Fitting a minibinder to an S-locus glycoprotein

A protein surface that mixes exposed backbone with oily and charged side chains poses a double problem. A partner must cover the oily parts while replacing the hydrogen bonds that buried polar groups once made with water. The target here, an S-locus-specific glycoprotein S13-like protein from Fagales (possibly one domain of it), offered such a surface to a 67-residue minibinder. All structures and effects on binding described here came from a prediction model, and none was measured in a laboratory.

Target sequence: MQLNHSQMNRPLSPPAKFFELGFFDPGNSKWYLGIWYKKIPVKTVVWVANKDNPLSNSSSGTFKISDRGNIVVVDGVGSVLWSSKQTQEVVNPVVQLLDSGNLVVRETSEIDPEKHLWQSFDYPTDTLLPDMKMGSNFDSRFDWNLTSWKSSEDPSTGDYSFKLDVHGFLEIFLLKNQEPKYRKWRL

Starting binder: MKMFAIQFLDENGNVLEQFKAEAYDEEAKEMAEFLKPLTVNIPGERKRLVLVDLDTGEREILKEVDA

This is the structural model for those sequences.
């Protein structure tokens, strides 16, 4: 599905039970593709795709599936501002916002929900959702981490993060400016 | 489950940075307790921590950690 600036702040698909995917302006006159929680009156953004590469007011934003089956955010002159990070090509891609708030890319023929090729829950922003703790990727040295926004109107990478290291004993680190400040062990 | 915000506030009550979580009450409080060491109790630089129930607007000011 593709949207331009004239379609900003509109959901891109039928919403999931409590979540919608679309373009939004957090109050800084820049535009982002994101997911927001819709059950409460205050629009509550829970995930942002292009958080460090915003769309300007003067360009059209497009959310679409690339030739490789990746999902991408493209500006009005064709520059890719954000792309899902998947190494395998997807022949017949399906992009779906799940009722959990998870955005997934999978093969259309794949009916097992655990066999998606990419999910937004692996790349959180500032919001912890219930199913995000569902284990590490088998192939990944990827450490899951939750990162604050720079401010209430700027979703770019802020100063604080929770980092979950799953390569040995499960550990949660609290970082400030990418420097570890505190550590808690979990068994 | 409810949607919570865990907010760092300056001395004037402005929201600096925050995390959010959809969680049960006890889980949100545990996350907020883990963040307490980042509070700052230095005059002119204070950072307080507040847990906000975004469904109701109810707020709980968490006890600051001494600097």
């Amino acid at each position: 599905m593709q949207l331009n600036h004239s379609q900003m702040n509109r959901p891109l698909s039928p919403p999931a039970k409590f979540f919608e995917l679309g373009f939004f302006d957090p109050g800084n006159s820049k535009w982002y593709l994101g997911i927001w929680y819709k059950k409460i009156p205050v629009k509550t953004v829970v995930w942002v795709a292009n958080k460090d590469n915003p769309l300007s007011n003067s360009s059209s934003g497009t959310f679409k599936i690339s030739d490789r089956g990746n999902i991408v955010v493209v500006d009005g002159v064709g520059s890719v501002l954000w792309s899902s990070k998947q190494t395998q090509e997807v022949v017949n891609p399906v992009v779906q916002l799940l009722d959990s708030g998870n955005l997934v890319v999978r093969e259309t023929s794949e009916i097992d929900p655990e066999k998606h090729l990419w999910q937004s829950f692996d790349y959180p922003t500032d919001t912890l959702l219930p199913d995000m703790k569902m284990g590490s990727n088998f192939d990944s040295r990827f450490d899951w981490n939750l990162t604050s926004w720079k401010s209430s109107e700027d979703p770019s990478t802020g100063d604080y993060s929770f980092k979950l290291d799953v390569h040995g004993f499960l550990e949660i680190f609290l970082l400030k400016n990418q420097e570890p400040k505190y550590r808690k062990w979990r068994l | 489950m409810k949607m919570f915000a865990i907010q760092f506030l300056d001395e004037n009550g402005n929201v600096l940075e925050q995390f959010k979580a959809e969680a049960y009450d006890e889980e949100a409080k545990e996350m907020a307790e883990f963040l307490k060491p980042l509070t700052v109790n230095i005059p002119g630089e204070r950072k307080r921590l507040v847990l906000v129930d975004l469904d109701t607007g109810e707020r709980e000011i968490l006890k600051e950690v001494d600097a």

The starting design laid its second strand along the target's Asp126 to Leu128 and rested its helix near the target's Phe162. It served as the first lead, and each round altered the current lead. Replaced residues always belong to the binder, and their contact partners to the target.

The first round made the replacement K20Q in the second strand. Lys20 had formed a salt bridge with Asp126, touched Thr44 and Thr127, and hydrogen bonded to the backbones of Val45, Asp126 and Leu128. Predicted affinity fell sharply, and the model could no longer place the binder with confidence. Glutamine is shorter and neutral, so the loss of the charge pair was a likely cause.

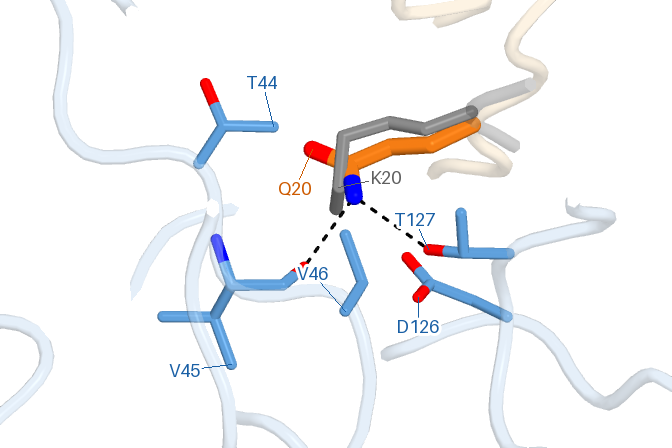
K20Q near the target's Val45, Asp126 and Thr127, with the old side chain gray, the new one orange and target residues blue. These views use one predicted model apiece and draw its polar contacts as dashes; the text counts only contacts that most of the models share.

Next came F19L, at the neighboring position. Phe19 had nestled among Asp126, Leu146, Thr147, Ser148, Tyr160 and Phe162. The variant was predicted to bind far worse, again without a dependable pose. Leucine is also hydrophobic, but probably could not fill the space of a broad, flat ring.

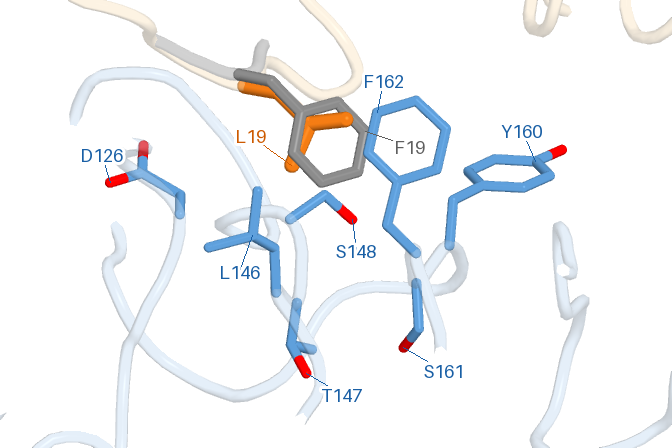
F19L among the target's Leu146, Tyr160 and Phe162.

Round three lengthened a loop residue with D55E. Asp55 had rested against Ile40. The replacement was expected to enhance affinity, and it entered the lead. Glu55 kept the same partner, while the binder's Met3 gained Thr127, its Leu38 gained Tyr182, and its Lys47 lost a hydrogen bond to Tyr160. The extra methylene may have let the binder settle differently, though the local contact offered no clear explanation.

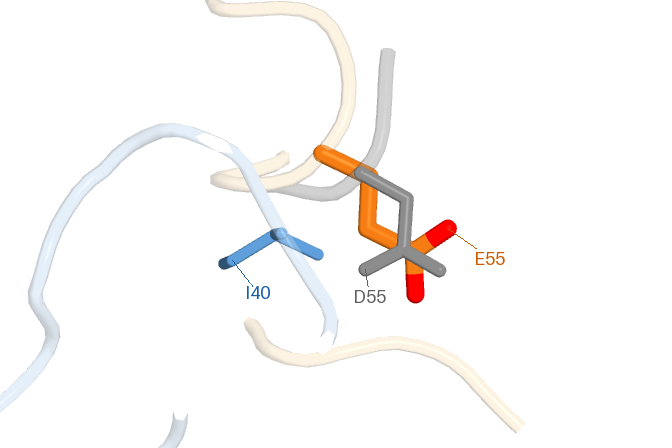
D55E beside the target's Ile40.

K47M then altered the third strand, where Lys47 now had no consistent partner. By the model, this design was much less likely to bind. Met47 only grazed Tyr160, and the binder's Met31 moved from Phe162 to Leu128. The helix may have been seated less well.

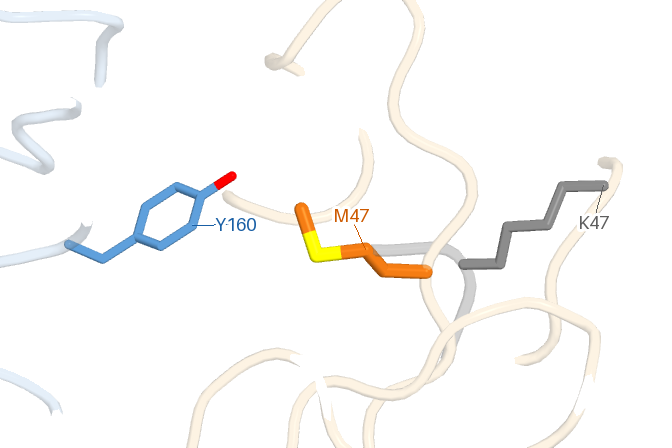
K47M near the target's Tyr160, with the old binder overlaid on the new pose.

In the helix, L35Y replaced a leucine that touched Phe162 and Ile172. It was predicted to weaken binding greatly. Tyr35 retained only Phe162, and the binder's Glu17 lost contacts with Ser148 and Asp159. A rigid ring with a polar tip apparently suited this oily patch poorly.

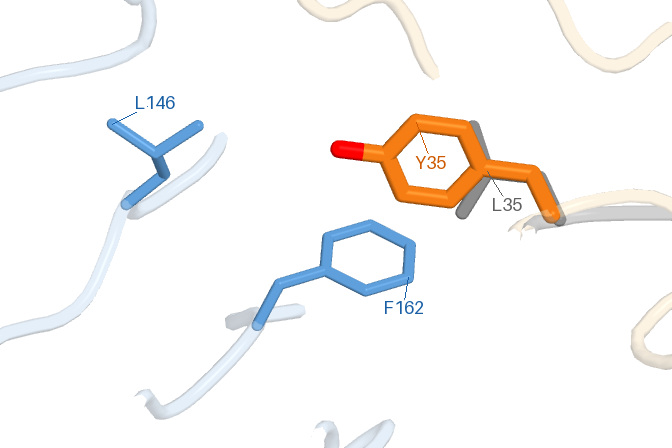
L35Y near the target's Leu146 and Phe162, with the old binder overlaid on the new pose.

Round six combined E30V and L38M, both in the helix. Glu30 had just brushed Arg186, while Leu38 lay against Tyr160, Lys181 and Tyr182. Predicted affinity dropped steeply, and no reliable complex emerged. Valine favors helices less than glutamate, and methionine is more flexible than leucine, but the effects could not be separated.

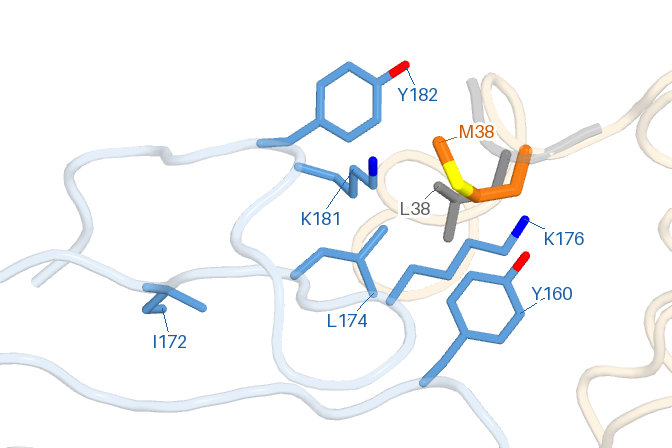
L38M near the target's Tyr160, Lys181 and Tyr182.

The following round paired L38H, at that same leucine, with R59E, at a fourth-strand arginine that had no regular target contact. The pair was predicted to bind better, and both joined Glu55 in the lead. His38 touched Tyr160 and Lys181, while Glu59 stayed clear of the target. The binder's Val15 reached Ser151, and its Gln18 gained Ser152 and a backbone hydrogen bond with Trp149. That longer strand contact may have helped, but neither replacement could be credited alone.

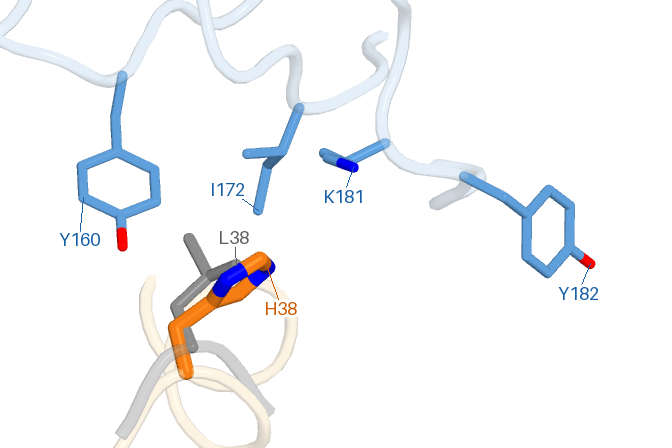
L38H near the target's Tyr160, Lys181 and Tyr182.

E22F and N41E were tested together in round eight. Glu22 had hydrogen bonded to Tyr37, paired its backbone with Leu128 and touched Pro130, whereas loop residue Asn41 had no lasting partner. Predicted affinity was essentially unchanged, so the lead stood. In a shifted pose, Phe22 kept the backbone bond and spread over residues including Tyr37, Val46, Leu129 and Pro130, with Glu41 still free. The binder's Met1 and Met3 lost contacts, perhaps canceling the gains.

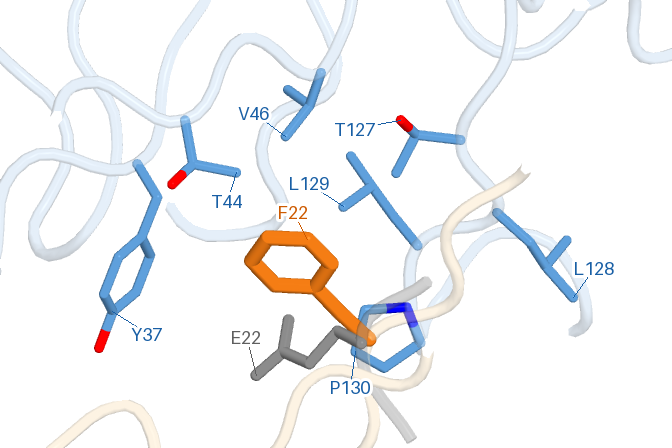
E22F among the target's Tyr37, Val46, Leu128 and Pro130.

F34Y added a hydroxyl to a helix ring that touched Phe162, Ile172, Lys184 and Trp185. This was expected to reduce affinity. Tyr34 lost Lys184 and gained no hydrogen bond to the target, suggesting that the hydroxyl gave up water without compensation.

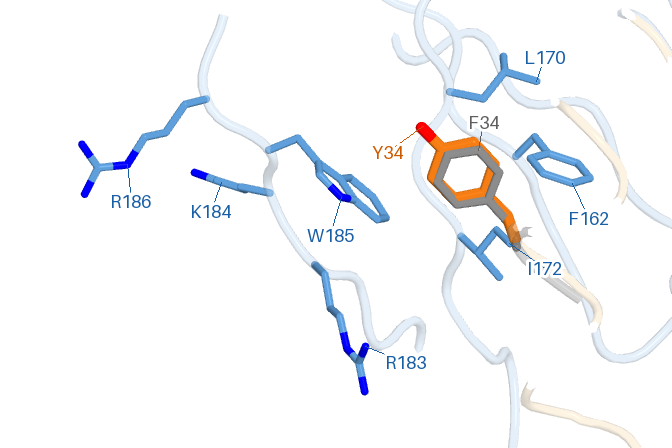
F34Y near the target's Phe162, Ile172, Lys184 and Trp185.

Round ten made L62I in the fourth strand, where Leu62 lay away from the target. The design was predicted to bind much worse. Ile62 also made no contact, and the binder's Phe34 picked up Leu170. These contacts did not explain the result, though branching closer to the backbone might have disturbed the binder's own packing.

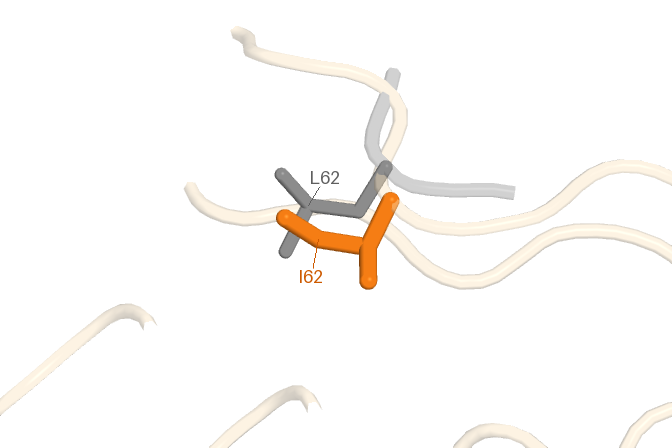
L62I, with no target residue close enough to be drawn.

L35Q returned to the helix leucine, which in the current lead touched Ile172. Predicted affinity fell. Gln35 reached both Phe162 and Ile172, but the binder's Val15 lost Ser151 and Ser152. As with tyrosine, a polar group seemed ill suited to these hydrocarbon neighbors.

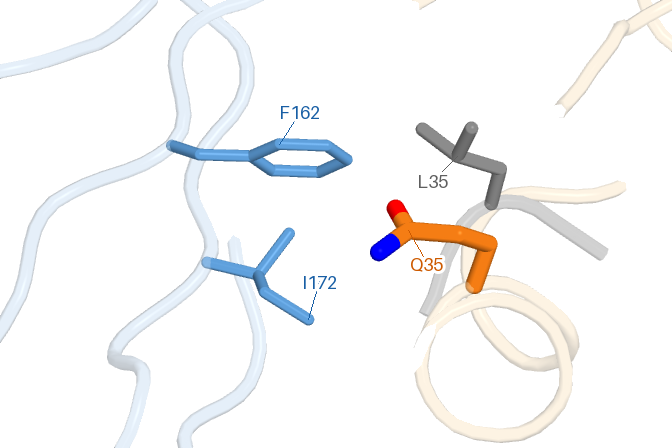
L35Q beside the target's Phe162 and Ile172.

F19L was tried again on the current lead, where Phe19 touched its earlier partners and Ser161. The model judged the variant far less likely to bind. Leu19 held only Asp126, Ser148 and Phe162, and the binder's Gln18 lost its backbone bond to Trp149. An underfilled pocket probably loosened the adjoining strand.

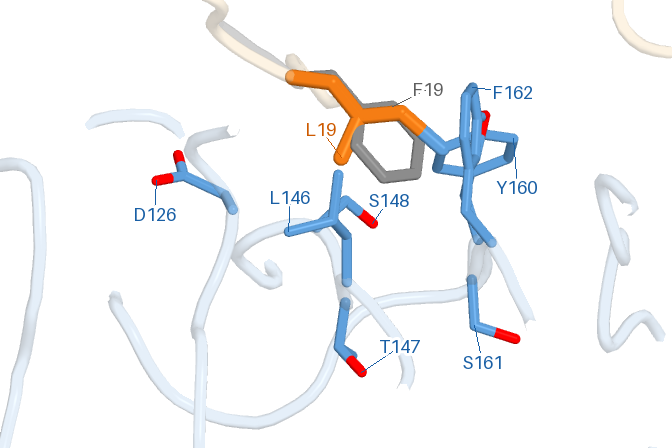
F19L among the target's Leu146, Ser148, Tyr160 and Phe162.

Round thirteen introduced E17H in the second strand. Glu17 had touched Tyr160 and hydrogen bonded to Ser148 and the backbone of Asp159, despite sharing that aspartate's negative charge. The replacement was predicted to weaken binding. His17 kept only Tyr160, so the hydrogen bonds were apparently worth more than relief from repulsion.

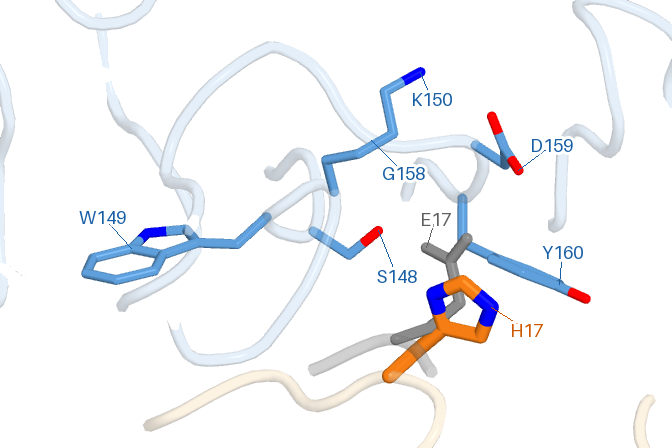
E17H near the target's Ser148, Asp159 and Tyr160.

P37I exchanged a helix proline that had no steady partner in the current lead. A large fall in predicted affinity followed. Ile37 found no partner either. The binder's Glu45 gained a salt bridge with Lys176, but its Val15 and Gln18 lost contacts at Trp149, Ser151 and Ser152. Proline may have shaped the helix in a way that positioned the rest of the binder.

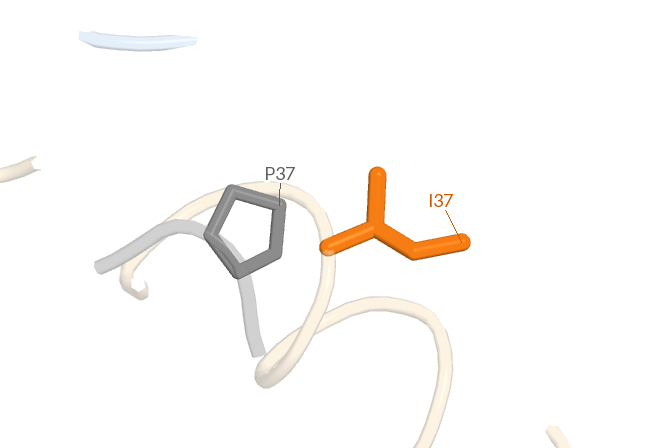
P37I, with the old binder overlaid on the new pose and no target residue close enough to be drawn.

Round fifteen placed two aspartates, A21D and E30D. Ala21 in the second strand had lightly touched Leu128, and Glu30 now had no regular contact. Together they were expected to reduce affinity. Asp21 pressed against Leu128, while Asp30 remained free. A charge against leucine could have been costly, as could aspartate in a helix, and the round did not distinguish them.

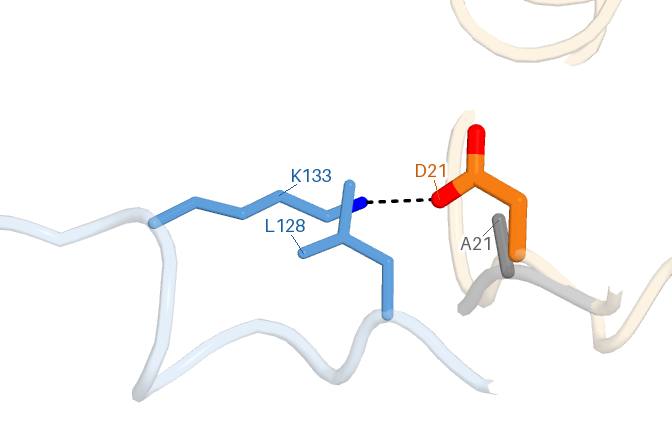
A21D near the target's Leu128 and Lys133.

E22F was then tested alone, with Glu22 still contacting Tyr37, Leu128 and Pro130. Predicted affinity rose, and Phe22 was carried forward. It gave up the hydrogen bond to Tyr37 but kept the backbone pairing with Leu128 and the contact with Pro130. Aromatic rings pack well against proline, which may explain the gain. The comparison with round eight suggested that N41E had offset this benefit.

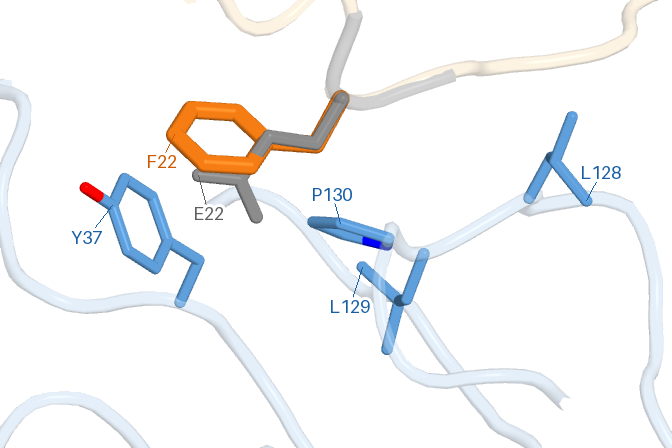
E22F beside the target's Tyr37, Leu128 and Pro130.

E17G removed the side chain that bonded to Ser148 and the Asp159 backbone. This design was predicted to bind worse. The pose moved, and Gly17 scarcely reached Ser148 or Tyr160. As with histidine, the missing hydrogen bonds were a likely cause, and glycine may also have made the strand more flexible.

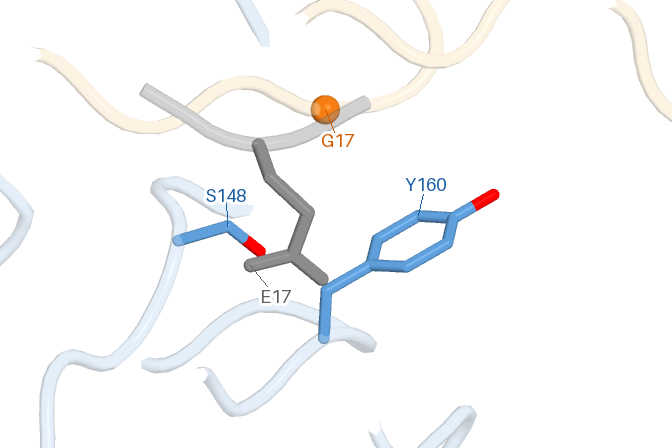
E17G near the target's Ser148 and Tyr160, with the old binder overlaid on the new pose.

F22Y added a hydroxyl to the ring lying on Pro130. By the model, the variant was less likely to bind. Tyr22 kept its backbone bond and also touched Tyr37, Val46, Thr127 and Leu129, but the pose shifted and the binder's Met3 lost Tyr37 and Thr44. Accommodating the hydroxyl apparently cost more than the broader contact returned.

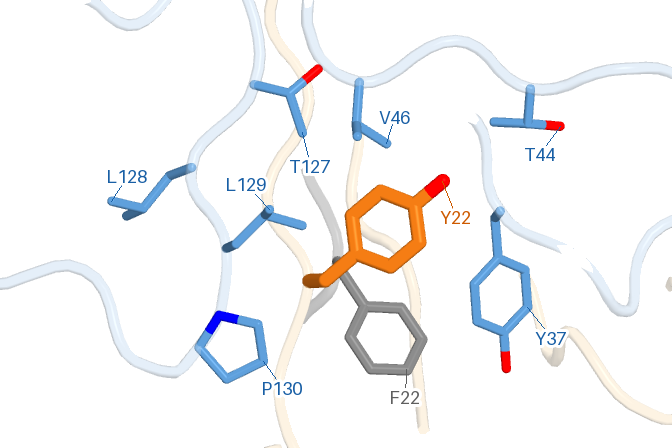
F22Y among the target's Tyr37, Val46, Leu129 and Pro130.

The best design overall came from round sixteen and carried E22F, L38H, D55E and R59E. It was predicted to bind far better than the starting design, with a confidently modelled interface.

Final binder: MKMFAIQFLDENGNVLEQFKAFAYDEEAKEMAEFLKPHTVNIPGERKRLVLVDLETGEEEILKEVDA

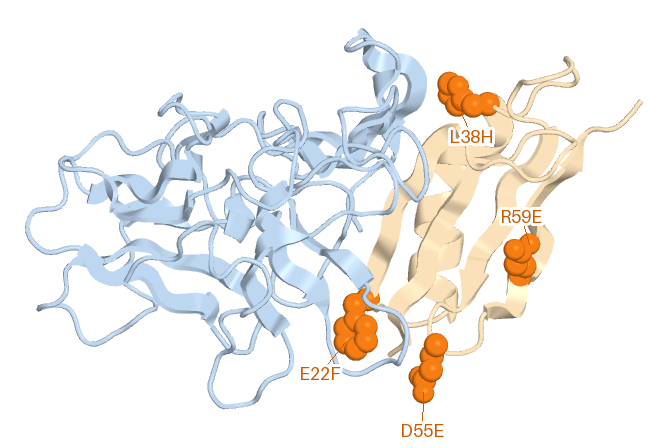
The final complex, with the target pale blue, the binder pale orange and side chains that differ from the start as orange spheres.

For this target, the predictions favor a binder strand that pairs with the backbone at Asp126, Leu128 and Trp149. Along it, they favor glutamate at 17 to hydrogen bond near Ser148, phenylalanine at 19 to fill the pocket by Tyr160 and Phe162, lysine at 20 to meet Asp126, and phenylalanine at 22 to cover Pro130. In the helix, they favor nonpolar Phe34 and Leu35 against the target's Phe162 patch. Glutamate was preferred to aspartate at 55, while His38 and Glu59 were supported only as a pair. The predictions argue against shrinking position 19, neutralizing 17 or 20, and adding polar groups at 22, 34 or 35. They also favor keeping the binder's Pro37, Lys47 and Leu62, whose replacement was costly even though they had no steady hold on the target when tested.